# Mutations in a minibinder against a TrmH family RNA methyltransferase

Target, a TrmH family RNA methyltransferase from Berkelbacteria bacterium (possibly one domain of it): MSRQSLNGNSKSLPRNRLVVILDSVRSLYNVGSIFRTADAFGVEHLYLAGLTGAPDDALNRQRIHKTALGAEETVPWTKVDSISTLVERLKDERFTIVALEQTPSAQSLVSFKPTERVALVLGHELYGVNEGALACADQSVQIPMLGQKESLNVSVAFGIACAWLRYLPRRQAGGSVSRQ

Starting binder, 69 residues: MKESRLEKLLDALMDVLEKMEAKGKVPTLKEVEKEAREVVKKAGEDLSSDEMEALAIAAYLYLEEEQKR

Predicted complex (target, then binder):
Amino acid sequence: MSRQSLNGNSKSLPRNRLVVILDSVRSLYNVGSIFRTADAFGVEHLYLAGLTGAPDDALNRQRIHKTALGAEETVPWTKVDSISTLVERLKDERFTIVALEQTPSAQSLVSFKPTERVALVLGHELYGVNEGALACADQSVQIPMLGQKESLNVSVAFGIACAWLRYLPRRQAGGSVSRQ
Amino acid sequence: MKESRLEKLLDALMDVLEKMEAKGKVPTLKEVEKEAREVVKKAGEDLSSDEMEALAIAAYLYLEEEQKR
Repeated sequence: MSRQSLNGNSKSLPRNRLVVILDSVRSLYNVGSIFRTADAFGVEHLYLAGLTGAPDDALNRQRIHKTALGAEETVPWTKVDSISTLVERLKDERFTIVALEQTPSAQSLVSFKPTERVALVLGHELYGVNEGALACADQSVQIPMLGQKESLNVSVAFGIACAWLRYLPRRQAGGSVSRQ
Repeated sequence: MKESRLEKLLDALMDVLEKMEAKGKVPTLKEVEKEAREVVKKAGEDLSSDEMEALAIAAYLYLEEEQKR
């Protein structure tokens, strides 16, 4: 097996800009986990839309903090009224809008080639990404099934997507693996 | 932009897994999860269960995709 990648063993850092839109993520536990993961992967901005709770009052902040562990204070975020208006602006700024969604039409995440600017949309834990937001997306991606696992918690799915959108396709694994 | 700690851990995990593959061992997801825990422990990092699961699955998917080539 032959591989080509960027030299990522020590200083190969992601070049892609990643912003994230939370479309009615209902659980504050999940919101906090997403903040923590976003901080850990260098997400540029979180947009909190629809029913998504934000850390803009003491009760929400306390609940989000339980899983965010301070990331809610370091990751830039904005509460937005309209996803369609936000998406239009992001497209004008050359962001590719990518929905993370388990639908038959979704392309595999591992086949998706990230652009320099990606806006990732996450949706409701039960209902997924809103139809309006899906209609505005440039592509939908899904995480391939893993044996018996039928679904992933949204925070875990987000982390996997971050790894792929920010890092893995650009990794120069070849340092170690190419030597074979 | 803030340097990513999960990207560093993921890179370290991938180095371990790729060396295993070079020696003819194709790790299962469970084996990747075990290696992820060891890498994180050696780095002295404290990951949530969600972060740990994402790290392992992302690494596993990367190896699986590379084997198709």

The binder's first helix lay against target A40, F41 and Y167, with acidic side chains facing target R166 and R171. Its third helix ran from target R36 across V156, G159 and I160 to L146 and W164.

All structures were computed, and every binding outcome is a prediction from the modelled interface rather than a measurement. Each trial was built on the best design so far, called the reference.

## Trial 1: E51Q

With the starting design as the baseline, E to Q at position 51 raised predicted affinity. In helix 3, E51 had formed a salt bridge with target R36. Q51 still packed against R36 but traded the bridge for a hydrogen bond to target T37. An amide can donate hydrogen bonds as well as accept them, which may have suited this spot. The variant became the reference.

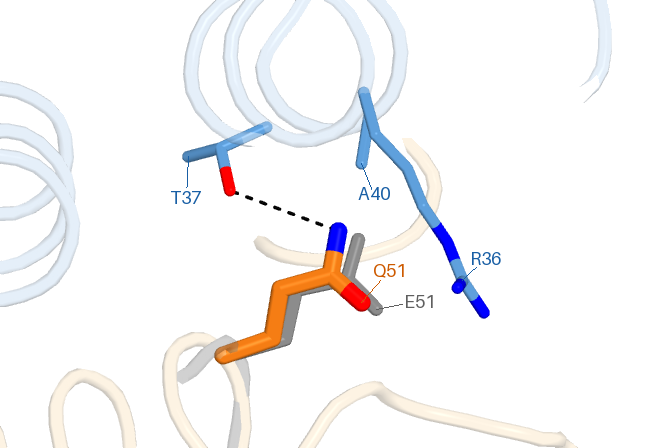
E51Q near target R36, T37 and A40, with the old side chain gray, the new one orange and target residues blue. Here and below, any dashes link polar atoms that lie close in one sampled model; some don't hold up in repeat predictions, and the text doesn't count them.

## Trial 2: D50K and R69P

Two changes were made, D to K at position 50 and R to P at position 69, and the predicted outcome was a steep decline. The variant could not be placed reliably on the target. D50 had hydrogen-bonded to target S33 and S155, a job a long, positive lysine might do poorly. Terminal R69 had merely sat near the like charge of target R179. Position 50 was the likelier cause, though neither mutation was tested alone.

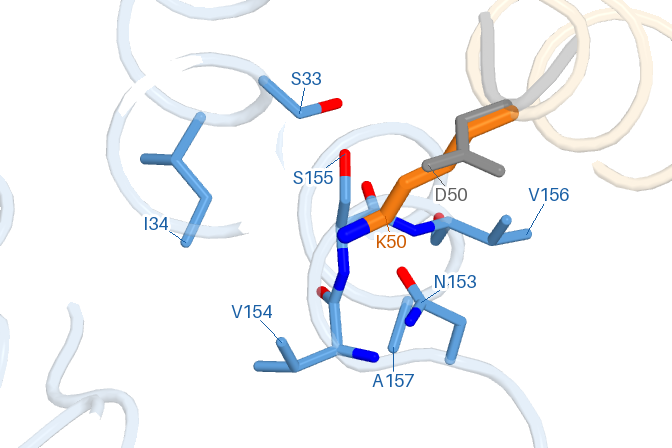
D50K laid onto the reference pose, near target S33, S155 and V156.

## Trial 3: A54V and E65R

With A to V at position 54 and E to R at position 65, computed binding seemed far weaker than for the reference. A54 had rested on target V156 and G159, and V54 also reached F41 and I160. R65 packed against target W164, which E65 had only grazed. However, binder L10, D46 and D50 each lost a contact. The branched valine may have wedged helix 3 outward, although the arginine could have contributed.

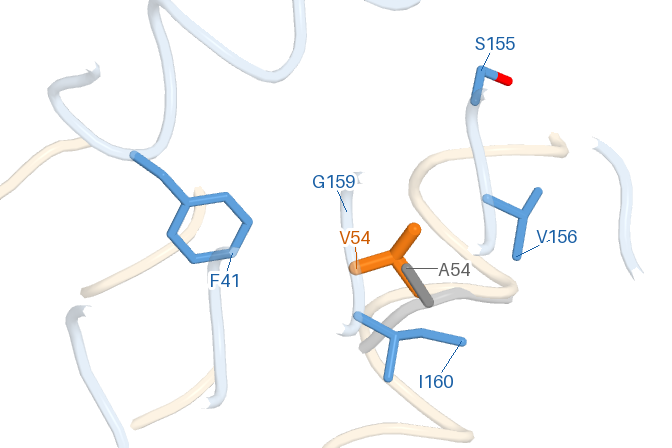
A54V among target F41, V156, G159 and I160.

## Trial 4: S4F and E18S

After S to F at position 4 and E to S at position 18, predicted affinity was about the same. F4 gave up the serine's hydrogen bond to the target A40 backbone and packed against target R15, F41 and G42. S18 lost the salt bridge to target R171. Either these helix 1 bonds mattered little or the new packing offset them. The reference was retained.

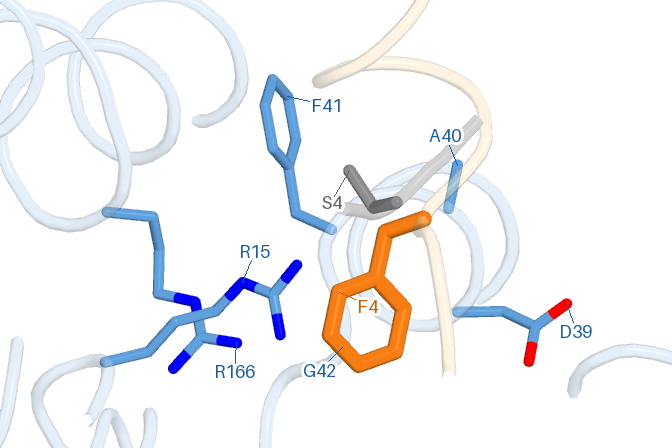
S4F near target R15, A40, F41 and G42.

## Trial 5: K2R and D15E

K to R at position 2 with D to E at position 15 was expected to leave affinity roughly intact. Neither side chain at position 2 held a steady contact. E15 lost the salt bridge that D15 made with target R171, perhaps tolerably because binder D11 and E18 also served that arginine. Neither mutation was kept.

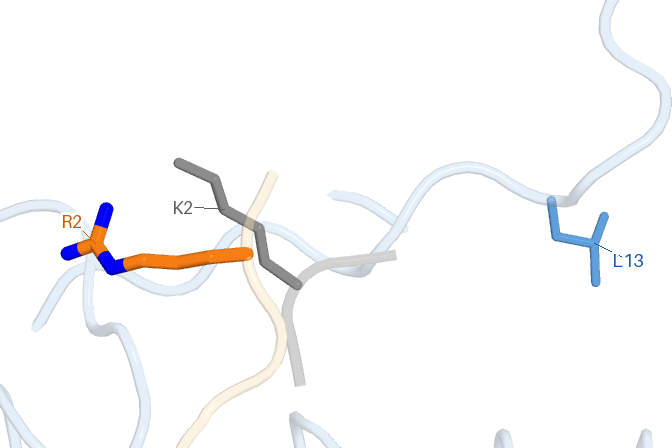
K2R shown with target L13.

## Trial 6: E3L and L6M

Against the reference, E to L at position 3 with L to M at position 6 raised predicted affinity. L3 exchanged a salt bridge with target R15 for packing on target Y167. M6 kept the leucine's contacts with target A40 and F41 and added a backbone hydrogen bond to A40, while binder L10 gained contact with target A163. Helix 1 may have settled better onto this nonpolar patch. Both mutations were carried forward, their separate shares unknown.

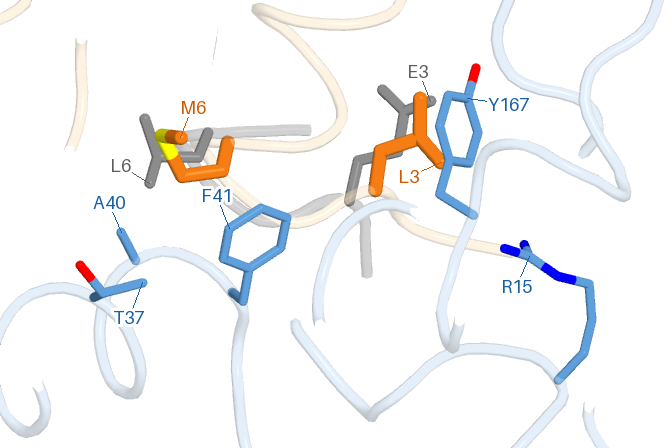
L6M and E3L near target R15, A40, F41 and Y167.

## Trial 7: K2N

One change was made, K to N at position 2, and predicted binding showed essentially no change. K2 had no stable partner, whereas N2 made a backbone hydrogen bond to target R15. Binder E7 also gained a salt bridge to R15. The contacts did not explain why these additions brought no benefit, and the reference stood.

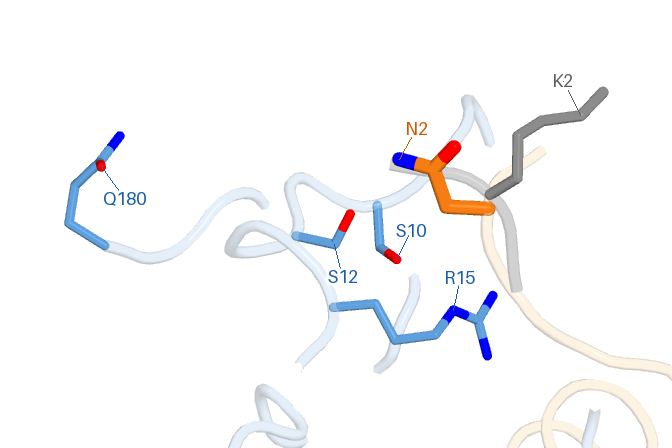
K2N near target S10, S12 and R15.

## Trial 8: S4V, L10R and D50N

For the variant with S to V at position 4, L to R at position 10 and D to N at position 50, modelled binding seemed far weaker. The binder shifted, and V4 lost steady contact with the target. L10 had nestled against target A163, Y167 and L168, but R10 kept only Y167 and brought its positive charge near target R170. N50 lost the hydrogen bond to target S155. Any of these could have hurt.

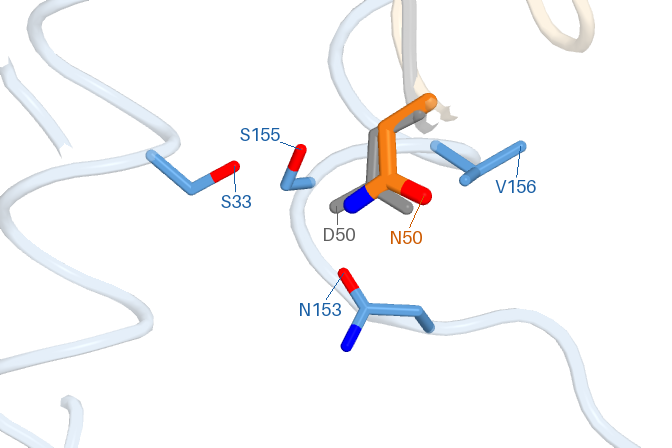
D50N near target S33, N153, S155 and V156.

## Trial 9: R5K

After R to K at position 5, computed affinity was about the same. R5 had formed a salt bridge with target D39 and met target A40 through packing and a backbone hydrogen bond. K5 only brushed A40, which suggested that those contacts contributed little. The mutation was not kept.

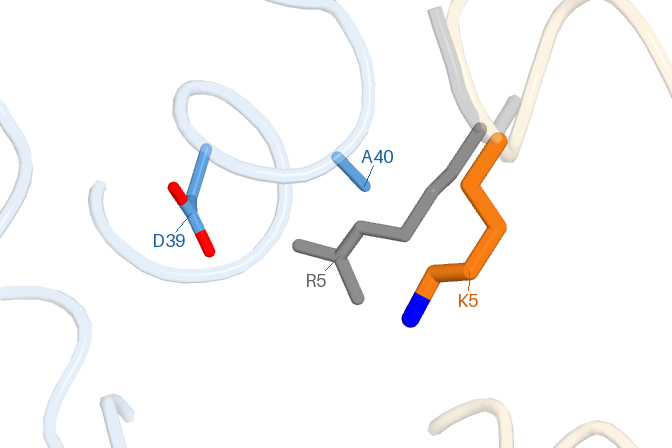
R5K beside target D39 and A40.

## Trial 10: K2N, S4E and M14I

Together, K to N at position 2, S to E at position 4 and M to I at position 14 were expected to raise affinity. N2 and E4 made only glancing contact, and I14 packed against target R171 as M14 had. The pose shifted: binder L3 left target Y167 for R15 and took over the backbone hydrogen bond to target A40 from M6, while binder M1 came to rest on A40.

This reseating may explain the gain. K2N alone had been neutral, but no single mutation could be credited. All three entered the reference.

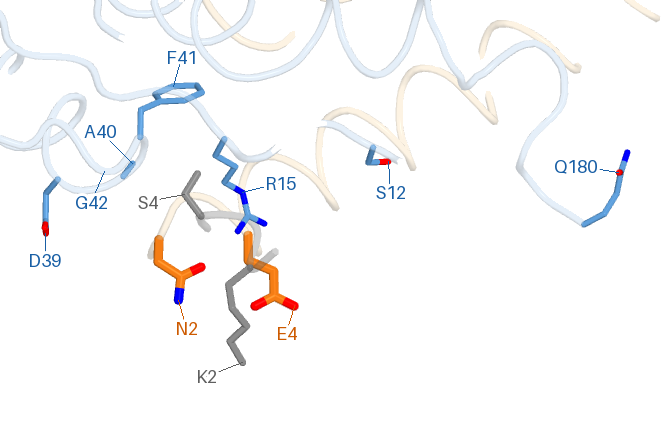
S4E and K2N near target R15, D39, A40 and F41.

## Trial 11: L3I, E7R and A54E

Relative to the reference, L to I at position 3, E to R at position 7 and A to E at position 54 sharply lowered predicted affinity. No dependable pose emerged. L3 had packed against target R15, F41 and R166, and E7 had bridged target R15 and R170, which an arginine would tend to repel. E54 put a larger, charged group where alanine had met target V156, G159 and I160. The effects could not be separated.

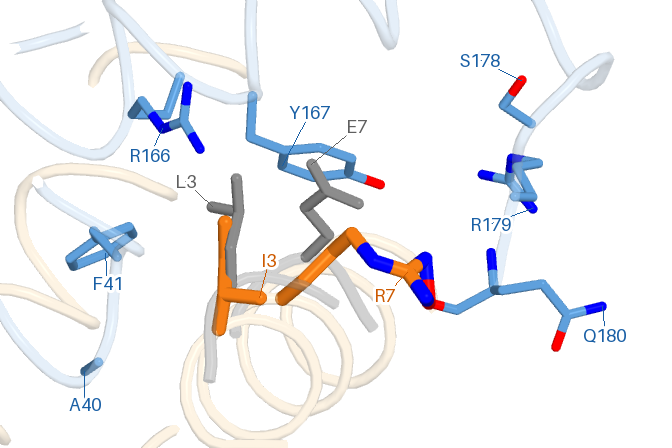
L3I and E7R near target F41, R166 and Y167.

## Trial 12: E7V, L61E and E66P

The binder received E to V at position 7, L to E at position 61 and E to P at position 66, and predicted binding declined steeply. Its placement became uncertain. Valine could not replace E7's salt bridges, and glutamate was a poor chemical match for target V110, P144, L146 and W164, which had surrounded L61. Proline removed the side chain that hydrogen-bonded to target Q172 and may have disturbed helix 3.

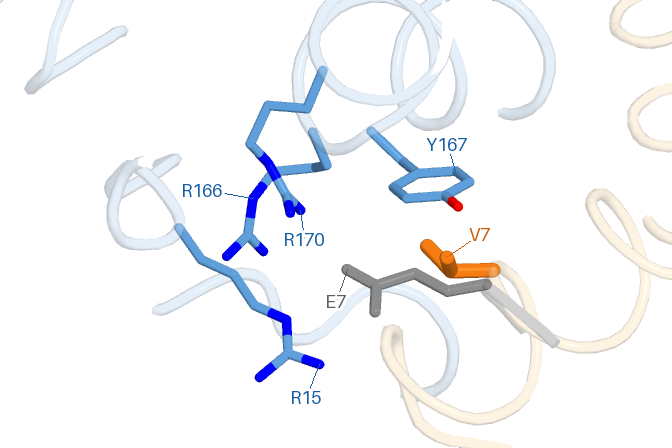
E7V laid onto the reference pose, near target R15, R166, Y167 and R170.

## Trial 13: D11E and A58V

With D to E at position 11 and A to V at position 58, modelled binding seemed weaker than for the reference. E11 kept the hydrogen bond to target Y167 and the salt bridge to R171, but no longer packed on Y167. V58 added contact with target A163 but lost a backbone hydrogen bond to target W164, from which binder L61 also came away. Extra bulk at either position may have loosened the fit.

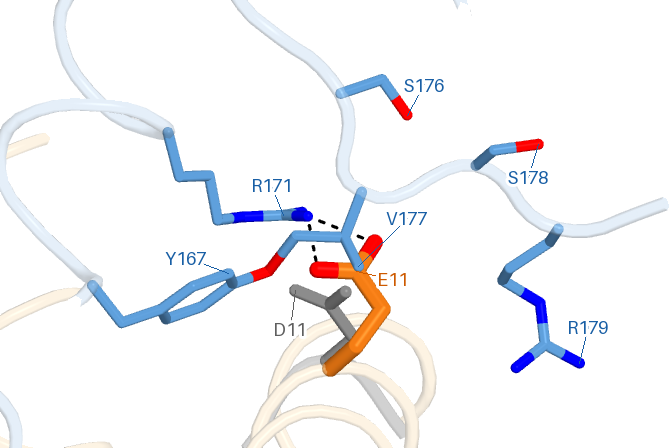
D11E near target Y167 and R171.

## Trial 14: A54R

After A to R at position 54, predicted affinity was far lower, and the binder had no well-defined placement. Alanine had fitted against target V156, G159 and I160, where the glycine lets a helix approach closely. Arginine probably found no room, consistent with the declines in the variants carrying V54 and E54.

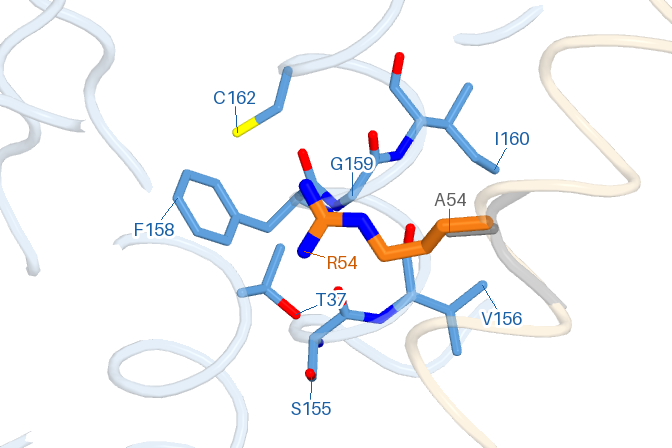
A54R laid onto the reference pose, near target V156, G159 and I160.

## Trial 15: D46Y, I57K and R69L

D to Y at position 46, I to K at position 57 and R to L at position 69 were expected to lower affinity greatly. No convincing complex was obtained. Loop residue D46 had made a salt bridge and a backbone hydrogen bond with target R36, and I57 had packed against target L146 and I160. Losing that charge pair or burying a lysine seemed likelier causes than replacing R69, which hardly reached target Q172.

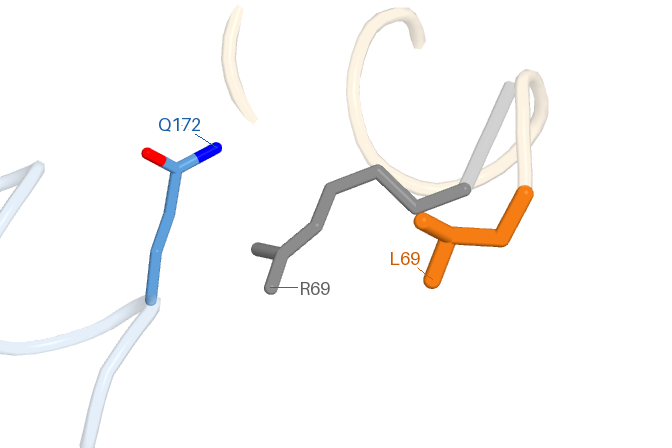
R69L laid onto the reference pose, beside target Q172.

## The final design

The best design came from trial 10 and carried K2N, E3L, S4E, L6M, M14I and E51Q. It was predicted to bind far better than the start, with a confidently modelled interface.

Final binder: MNLERMEKLLDALIDVLEKMEAKGKVPTLKEVEKEAREVVKKAGEDLSSDQMEALAIAAYLYLEEEQKR

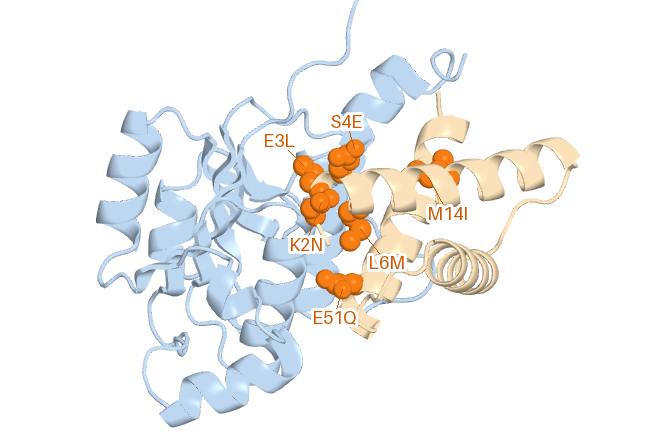
The final complex, with the target pale blue, the binder pale orange and side chains that differ from the start as orange spheres.

## What this target wants from a binder

The predictions favored a nonpolar helix 3 face: small alanines at binder positions 54 and 58 against target G159 and I160, with I57 and L61 covering target L146 and its neighbors. In helix 1, they favored hydrophobic L3, M6 and L10 against target F41, Y167 and L168.

Around this core, they favored acidic binder residues E7, D11 and D46 facing target arginines, D50 bonding to target S33 and S155, and neutral Q51 beside target R36. Binder positions 2, 5, 15 and 18 tolerated the substitutions tried.

The predictions argued against bulk at position 54 and possibly 58, charge at 10, 57 or 61, and loss of the acids at 7, 46 or 50. Only A54R was tested alone among these, so the other warnings remained inferences from combined mutations.